Reshaping a nanobody against an HPr family phosphocarrier protein

The target is an HPr family phosphocarrier protein from a Planctomycetota bacterium, and the binder is a 125-residue nanobody. Every structure and binding outcome here comes from prediction, not measurement.

Target sequence: MEVERTVTVSNKYGLHARASTVLVKTATQYESDVRLGREGGDDFVDAKSILGIMSMGAECGANLCLKAEGADATDALDAISDLFKRKFDEE

Starting design: EVQLLESGGGLVQPGGSLRLSCAASGRTLSNYVMGWFRQAPGKGREFVATIRWSDGRTYYGDSVKGRFTISRDNSKNTAYLQMNSLRAEDTAVYYCAAHRIRKGGNPVGGSPEYWGQGTQVTVSS

Predicted starting complex, target first:
């Protein structure tokens, strides 16, 4: 069963290299498959792939859809949603 | 399966230029992103540049913006990294990587990340 959430990029520089690295490290703590795409979009990247995340070019203000599937999917999305709420500790 | 083969590394003086190539085989790249990472001795792997195959959209690491250019040649299934104004800090093993972008709806298991074996770039006077 797939769990999904919507998050908003609210840190000033968006999913730049540092923020993307933090996201990957967080997603990698969980066994579930975690994917990331633009809200309403059809293309998803693996949240455990720095290459995928960087290629989205998500900037401040972007609305993203998180999807996870696996035994710890809810925990994974909770942790990742928290990163977005904290603006990747960039304030 | 995607197999990646880097080439073009070498020794160059500061201020010089090199062009790296990453030839992909095994499948077409239409739903892939490709990019370059580098790793200096004793340091973690650093993002350098990425290109989305379908539309050619590019992104660069802050340390290389304005000096490096990533490009692709669809007919040769090859990504390129043009490195200009090289500095000693650019000395590293450069790795090519590829990852498949997944279309909507379905499921199970992320696509693997594919990596080349790396090519050494040394910038020394």
């Amino acid at each position: 069963m797939e769990v999904e959430r919507t998050v908003t990029v609210s840190n000033k520089y968006g999913l730049h290299a540092r923020a993307s690295t933090v996201l990957v490290k967080t997603a990698t703590q969980y066994e579930s498959d975690v994917r990331l795409g633009r809200e309403g979009g059809d293309d998803f990247v693996d949240a455990k792939s720095i290459l995928g995340i960087m290629s989205m070019g998500a900037e401040c203000g972007a609305n993203l859809c998180l999807k996870a599937e696996g035994a710890d999917a809810t925990d994974a999305l909770d942790a990742i949603s928290d990163l977005f709420k904290r603006k990747f500790d960039e304030e | 399966e995607v197999q990646l083969l880097e080439s073009g590394g070498g020794l160059v003086q500061p201020g010089g230029s090199l062009r790296l190539s990453c030839a992909a085989s095994g499948r077409t790249l239409s739903n892939y992103v490709m990019g370059w990472f580098r790793q200096a001795p004793g340091k973690g792997r650093e993002f350098v540049a990425t290109i989305r195959w379908s539309d050619g959209r590019t992104y660069y690491g802050d340390s290389v913006k304005g000096r490096f250019t990533i490009s692709r040649d669809n007919s040769k299934n090859t990504a390129y990294l043009q490195m200009n104004s090289l500095r000693a800090e650019d000395t590293a093993v450069y790795y090519c990587a590829a990852h498949r972008i997944r279309k909507g709806g379905n499921p199970v298991g992320g696509s693997p990340e594919y990596w080349g074996q790396g090519t050494q770039v040394t910038v020394s006077s």

Residues are numbered sequentially along each chain, without an antibody numbering scheme. In the starting model, the binder's Val33, Phe37, Phe47, Thr50 and Tyr59 rest against a mostly helical stretch of the target, from Ile50 to Gly57. The binder's CDR3 reaches across to the target's strand residues Asp33 and Arg35 and its loop residues Asp42, Asp43, Phe44 and Ser49. Each candidate is built on the best design so far and compared with it.

The first candidate is Gly109→Asp in CDR3, where the glycine backbone hydrogen-bonds to the target's Asp33. Introducing it decreases the binder's predicted affinity. The variant has no reliable docked position, perhaps because a side chain fits poorly here and this one brings negative charge toward the target's Asp33 and Asp46.

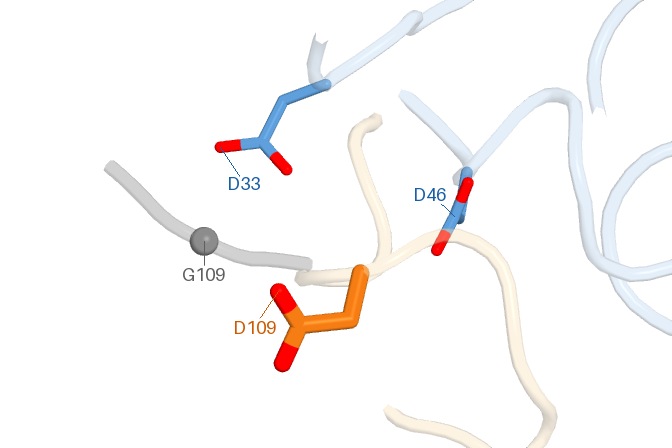
Gly109→Asp is laid onto the earlier pose near Asp33 and Asp46, with the old residue gray, the new one orange and target residues blue. Only one of the repeated predictions is pictured each time, with dashes for its possible hydrogen bonds; the discussion ignores those that don't recur across predictions.

Gly109→Leu + Gly110→Phe changes the same glycine and its neighbor, which grazes the target's Asp33 and Asp46. Against the best design so far, the pair likely loses on binding. Its placement is uncertain. Two bulky groups may crowd this polar surface or restrict the loop, though their effects cannot be separated.

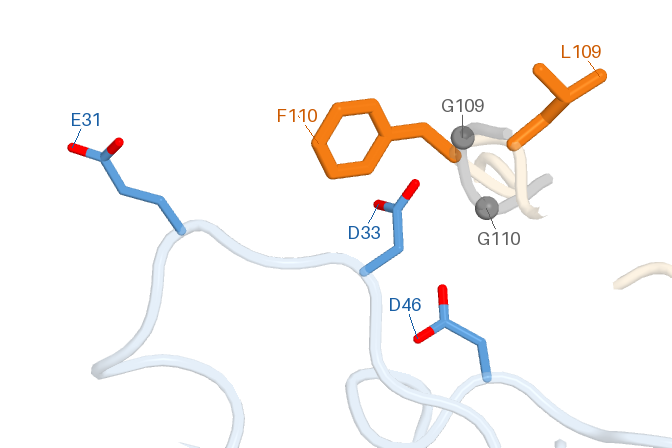
Gly109→Leu + Gly110→Phe is shown with the target's Glu31, Asp33 and Asp46.

In CDR2, Arg52→Gln replaces a residue that only brushes the target's Ser55. Binding is expected to stay about level, and the arginine is kept. Glutamine makes marginal contact with the target's Asp43, suggesting that little depends on this side chain in this design.

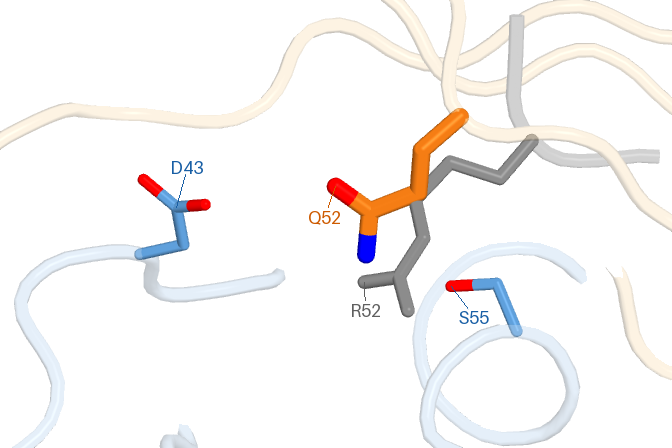
Arg52→Gln is shown with the target's Asp43 and Ser55.

Tyr59→Trp + Pro107→Tyr alters a CDR2 tyrosine lying on the target's Ser55, Met56 and Gly57, and a CDR3 proline whose backbone hydrogen-bonds to the target's Arg35. Under these replacements, predicted binding is worse. No dependable complex emerges. The larger ring may fit badly, or the loop may need the proline's rigidity.

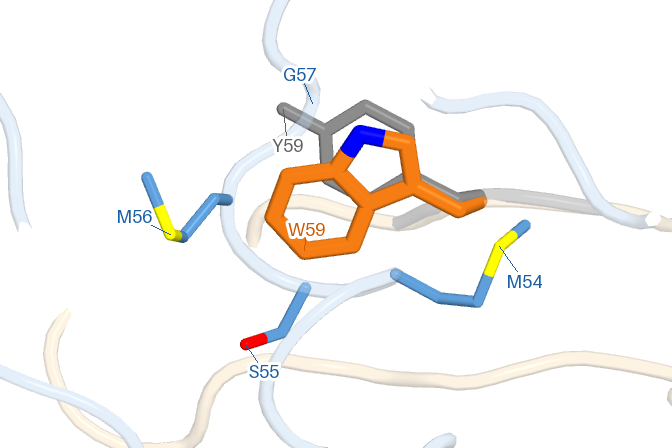
Tyr59→Trp is laid onto the earlier pose beside the target's Met54, Ser55, Met56 and Gly57.

Thr50→Asn changes a CDR2 residue nestled against the target's Ser55. It renders the binder less potent at binding, as modelled, and leaves the docking uncertain. Threonine's compact, partly nonpolar side chain probably suits the helix surface better than an amide that needs hydrogen-bond partners.

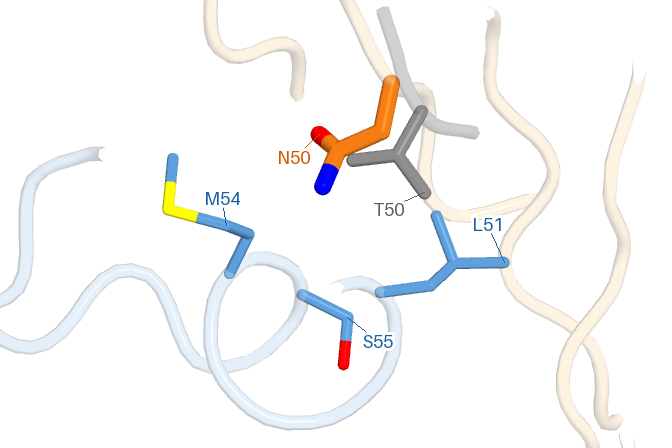
Thr50→Asn is shown with the target's Leu51, Met54 and Ser55.

The binder is next altered by Gly109→Glu, again at the backbone contact with the target's Asp33. Its predicted grip loosens, and no clear binding arrangement is found. Since aspartate and the leucine-containing pair also lose, a need for glycine's small size or flexibility is a broader explanation than charge repulsion alone.

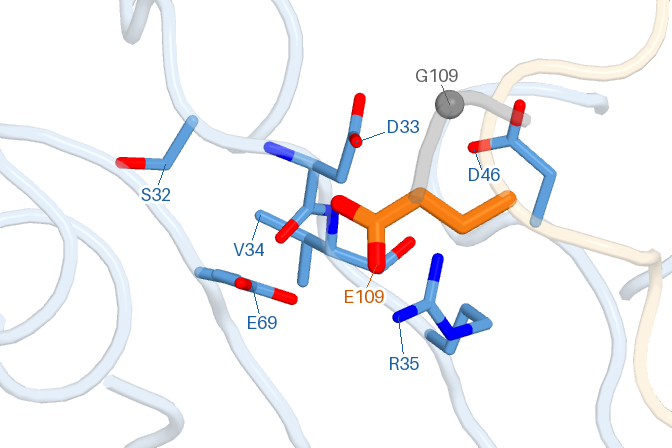
Gly109→Glu is laid onto the earlier pose near the target's Asp33, Arg35, Asp46 and Glu69.

Gly35→Ala + Ala97→Pro changes residues in CDR1 and CDR3 that each skim the target's Leu51. Introducing the pair leaves predicted affinity essentially unchanged, so it is not adopted. Pro97 now sits against that leucine, while Ala35 remains at the margin. Small additions seem to fit here without a net benefit.

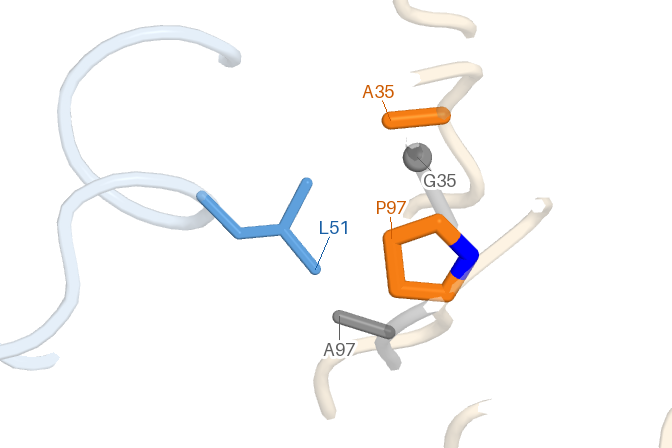
Gly35→Ala + Ala97→Pro is shown with the target's Leu51.

Gly35→Phe puts an aromatic ring at the same CDR1 position beside the target's Leu51. Against the best design so far, it likely loses on binding. The model cannot place it reliably. Phenylalanine ordinarily pairs well with leucine, but the space that accepts a methyl group is probably too tight for a ring.

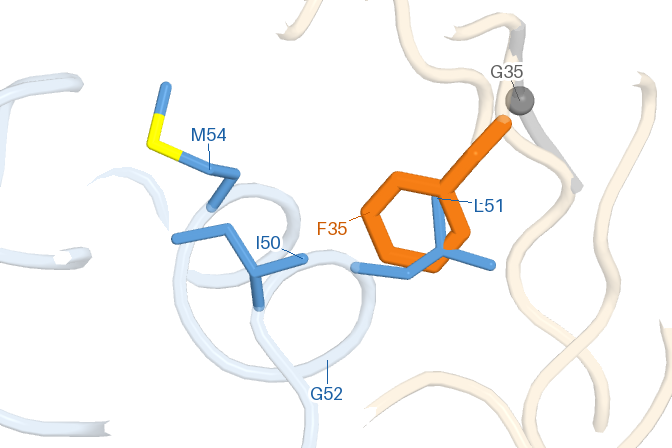
Gly35→Phe is laid onto the earlier pose near the target's Ile50, Leu51, Gly52 and Met54.

Tyr59→Phe + Ile101→Lys removes the hydroxyl from the ring covering the target's Ser55 to Gly57 and replaces a CDR3 isoleucine resting on the target's Asp43. Binding is expected to decrease. With no trustworthy complex and both changes made together, the loss cannot be assigned to either.

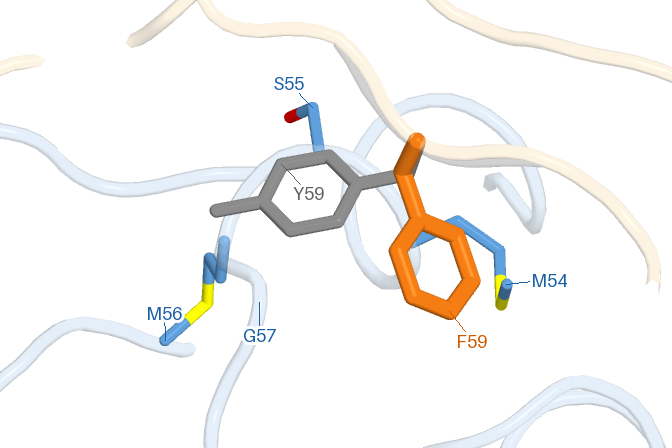
Tyr59→Phe is laid onto the earlier pose beside the target's Met54, Ser55, Met56 and Gly57.

Ile101→Arg changes that isoleucine alone, at its contact with the target's Asp43. Under this replacement, modelled binding is worse and the docking is unresolved. A positive charge near an aspartate could form a salt bridge, but isoleucine's branched, nonpolar shape may matter more, perhaps by supporting the loop.

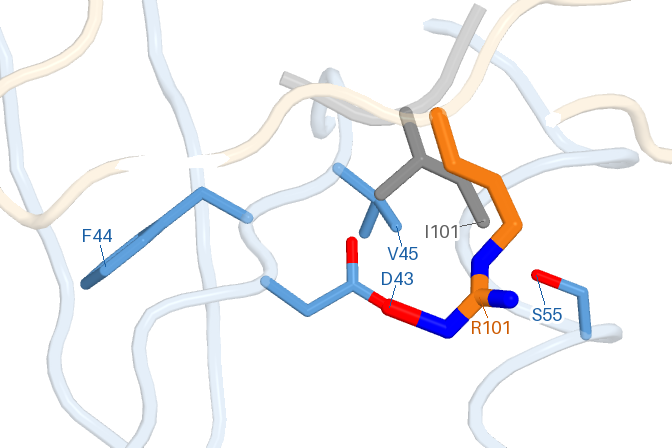
Ile101→Arg is shown with the target's Asp43, Phe44, Val45 and Ser55.

Asn106→Glu changes a CDR3 residue with no consistent target contact. It renders the binder far more potent in predicted binding, and this candidate becomes the best design so far. Glu106 only grazes the target's Arg35. Elsewhere, the binder's Phe47, Tyr59 and His99 gain packing on the target's Ile50, Met54 and Val45, respectively, while its Lys103 stops packing on the target's Asp43. Such a light direct contact does not explain the size of the gain. The negative charge may complement the target's Arg35 or steady a CDR3 rich in positive residues.

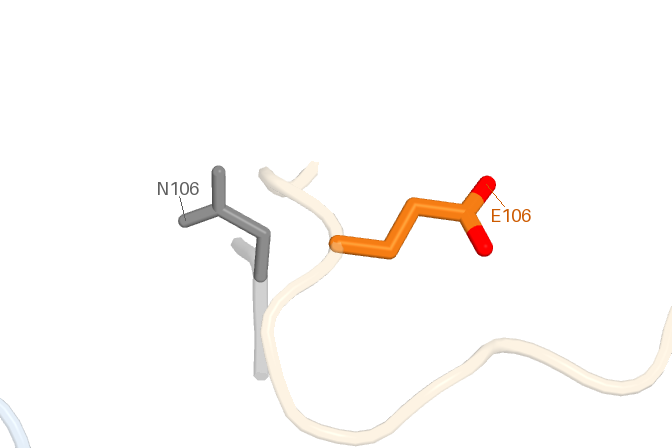
Asn106→Glu is shown with no target residue close enough to be drawn.

The binder, now carrying Glu106, is altered by Met34→Leu + Val108→Pro. The CDR1 methionine lightly touches the target's Leu51, and the CDR3 valine lies against the target's Asp33. The predicted grip tightens, and both replacements are carried forward. Leu34 stays peripheral, while Pro108 rests on the target's Asp33 and Glu69, and the backbone of the binder's Lys103 gains a hydrogen bond to the target's Arg35. Along the helix, the binder's Tyr59 shifts from the target's Met54 to Met56, and its Phe47 and Thr50 lose packing on the target's Ile50 and Met54, respectively. Proline may stiffen the loop in a useful shape, but neither replacement is tested alone.

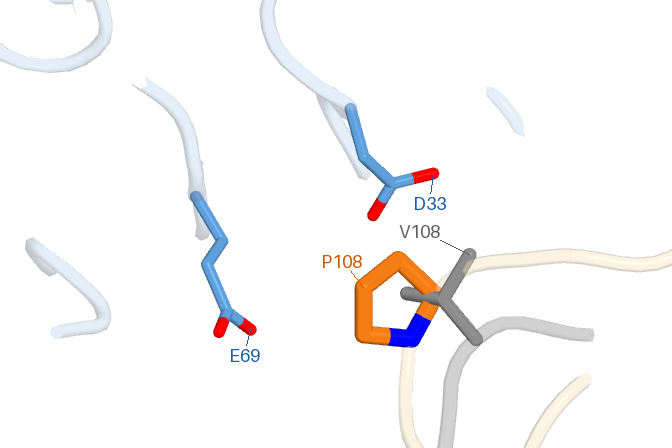
Val108→Pro is shown with the target's Asp33 and Glu69.

Glu106→Arg reverses the charge of the residue skirting the target's Arg35. Introducing it decreases predicted affinity. Arg106 finds no steady partner, the binder's Lys103 and Gly104 lose their backbone hydrogen bonds to the target's Arg35, and its His99 loses one to the target's Ser49. Glutamate outperforms both asparagine and arginine, consistent with a preference for negative charge here.

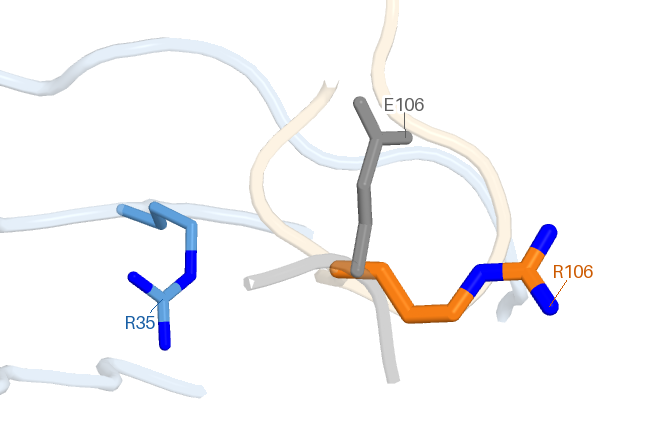
Glu106→Arg is shown with the target's Arg35.

Arg52→Ile + His99→Leu replaces an arginine brushing the target's Ser55 and Met56, along with a well-connected CDR3 histidine. That histidine lies against the target's Val45, Asp46, Leu51 and Gly52, and hydrogen-bonds to its Ser49 and Asp46 backbone. Against the best design so far, the pair likely ties on binding and is set aside. Ile52 just reaches the target's Ser55, and Leu99 packs only on its Ser49. The contacts do not explain why losing so much costs so little.

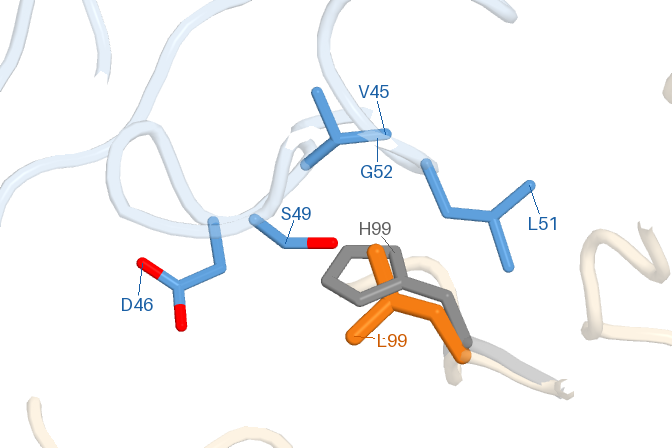
His99→Leu is shown with the target's Val45, Asp46, Ser49, Leu51 and Gly52.

Ser111→Val changes a CDR3 residue that has no persistent contact with the target. Binding is expected to decrease sharply, and the variant has no convincing docked position. No direct contact accounts for this. A branched, nonpolar side chain may disturb a loop shape that the small, polar serine permits.

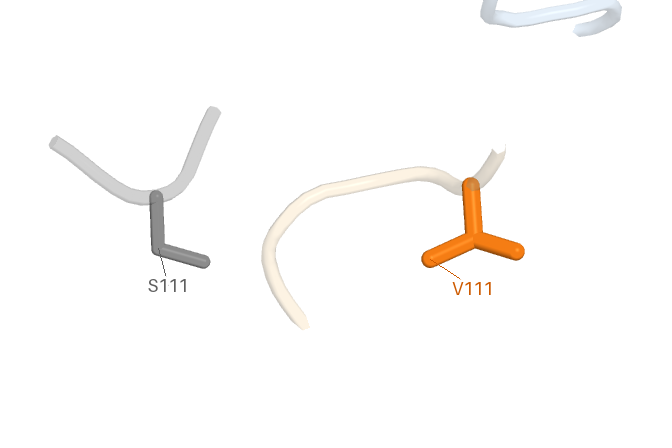
Ser111→Val is laid onto the earlier pose, with no target residue close enough to be drawn.

Gly35→Lys + Glu113→Pro replaces the glycine beside the target's Leu51 and a CDR3 glutamate that hydrogen-bonds to the target's Ser49. Under this pair, predicted binding is far worse, with no reliable placement. Lysine would bring bulk and charge into a tight, nonpolar spot, while proline would remove the side-chain bond and constrain the backbone. Either could be responsible.

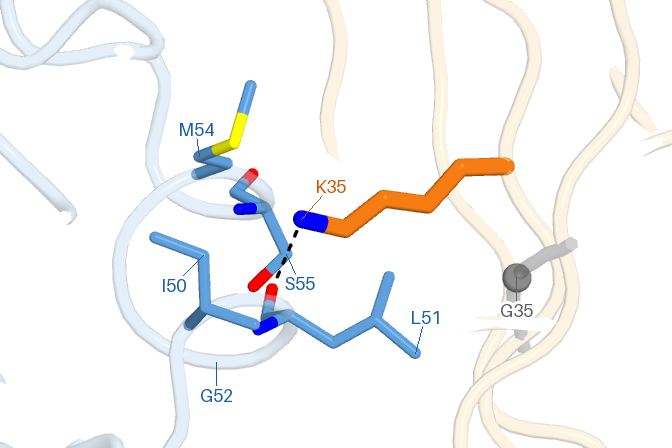
Gly35→Lys is shown with the target's Ile50, Leu51, Gly52, Met54 and Ser55.

Ile101→Asn puts a small amide where isoleucine leans on the target's Asp43. It renders the binder far less potent in modelled binding and leaves the complex poorly defined. Neutral asparagine loses, as do arginine and the lysine-containing pair, which points to a need for nonpolar bulk despite the acidic neighbor.

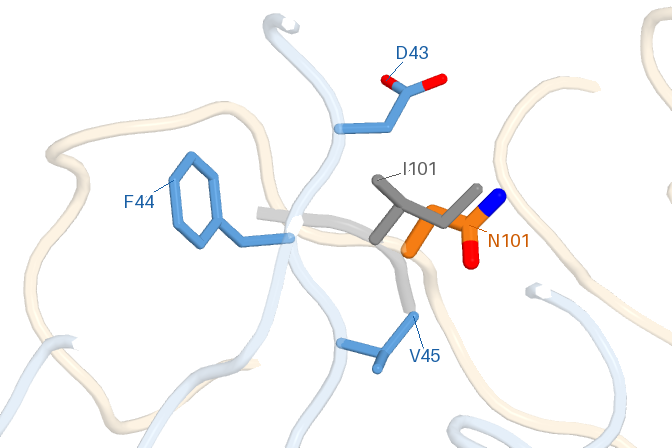
Ile101→Asn is shown with the target's Asp43, Phe44 and Val45.

The binder is then altered by Gly104→Arg in CDR3, where the glycine backbone hydrogen-bonds to the target's Arg35 and Asp42. Its predicted grip tightens, and the replacement is kept. Arg104 retains the backbone pairing with the target's Asp42, packs on that residue and Phe44, hydrogen-bonds to the Gly41 backbone and forms a salt bridge with Glu4. These gains apparently outweigh the nearby like charge of the target's Lys67 and the loss of backbone bonds from binder positions 103 and 104 to the target's Arg35.

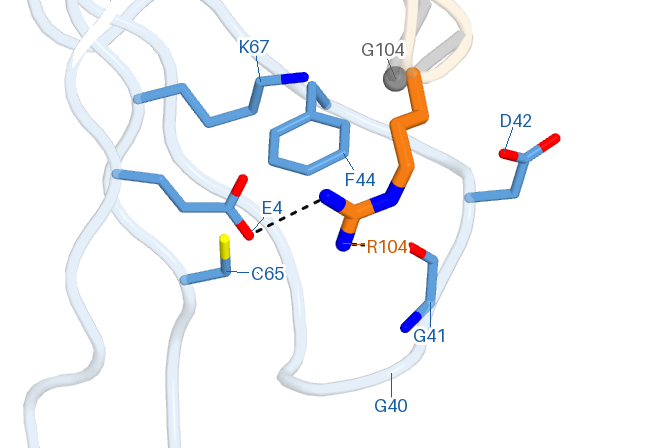
Gly104→Arg is shown with the target's Glu4, Gly41, Asp42, Phe44 and Lys67.

The best design overall carries Met34→Leu + Gly104→Arg + Asn106→Glu + Val108→Pro. It is predicted to bind far better than the starting design, and its interface is modelled with confidence.

Final design: EVQLLESGGGLVQPGGSLRLSCAASGRTLSNYVLGWFRQAPGKGREFVATIRWSDGRTYYGDSVKGRFTISRDNSKNTAYLQMNSLRAEDTAVYYCAAHRIRKRGEPPGGSPEYWGQGTQVTVSS

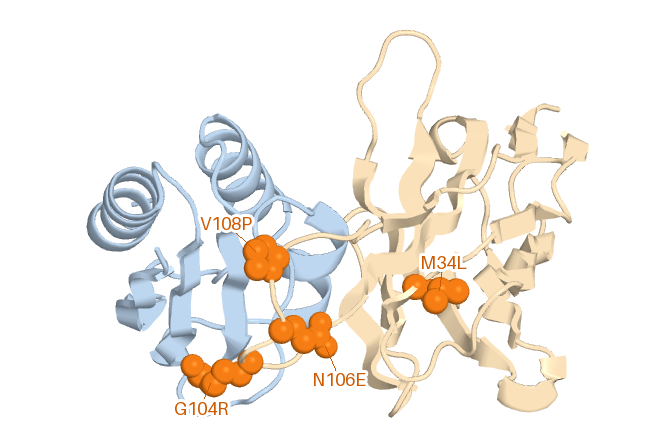
The final complex shows the target in pale blue, the binder in pale orange and the side chains that differ from the start as orange spheres.

Against the target's helical patch, from Ile50 to Met56, the predictions favor a close, largely nonpolar fit, supplied by the binder's Val33, Phe37, Phe47, Thr50 and Tyr59. Binder position 35 is best kept small, and threonine is preferred to an amide at 50. The binder's His99 and Glu113 hydrogen-bond to the target's Ser49, although the histidine appears replaceable in the one pairing tried.

Against the target's loop and strands, the predictions favor a well-shaped CDR3 with selectively placed charges. The binder's Arg102 and Arg104 pair backbone to backbone with the target's Phe44 and Asp42, and form salt bridges with its Asp33 and Glu4, respectively. The binder's Lys103 and Arg52 bridge to the target's Asp43, though position 52 tolerates change in earlier designs. The favored loop also has nonpolar isoleucine at 101, acidic glutamate at 106, glycine at 109, small serine at 111 and proline at 108, the last introduced together with Leu34. The changes to avoid, as modelled, are bulk at 35, polar or charged side chains at 101, positive charge at 106, acidic and probably other side chains at 109, and valine at 111, even though that position makes no steady contact with the target.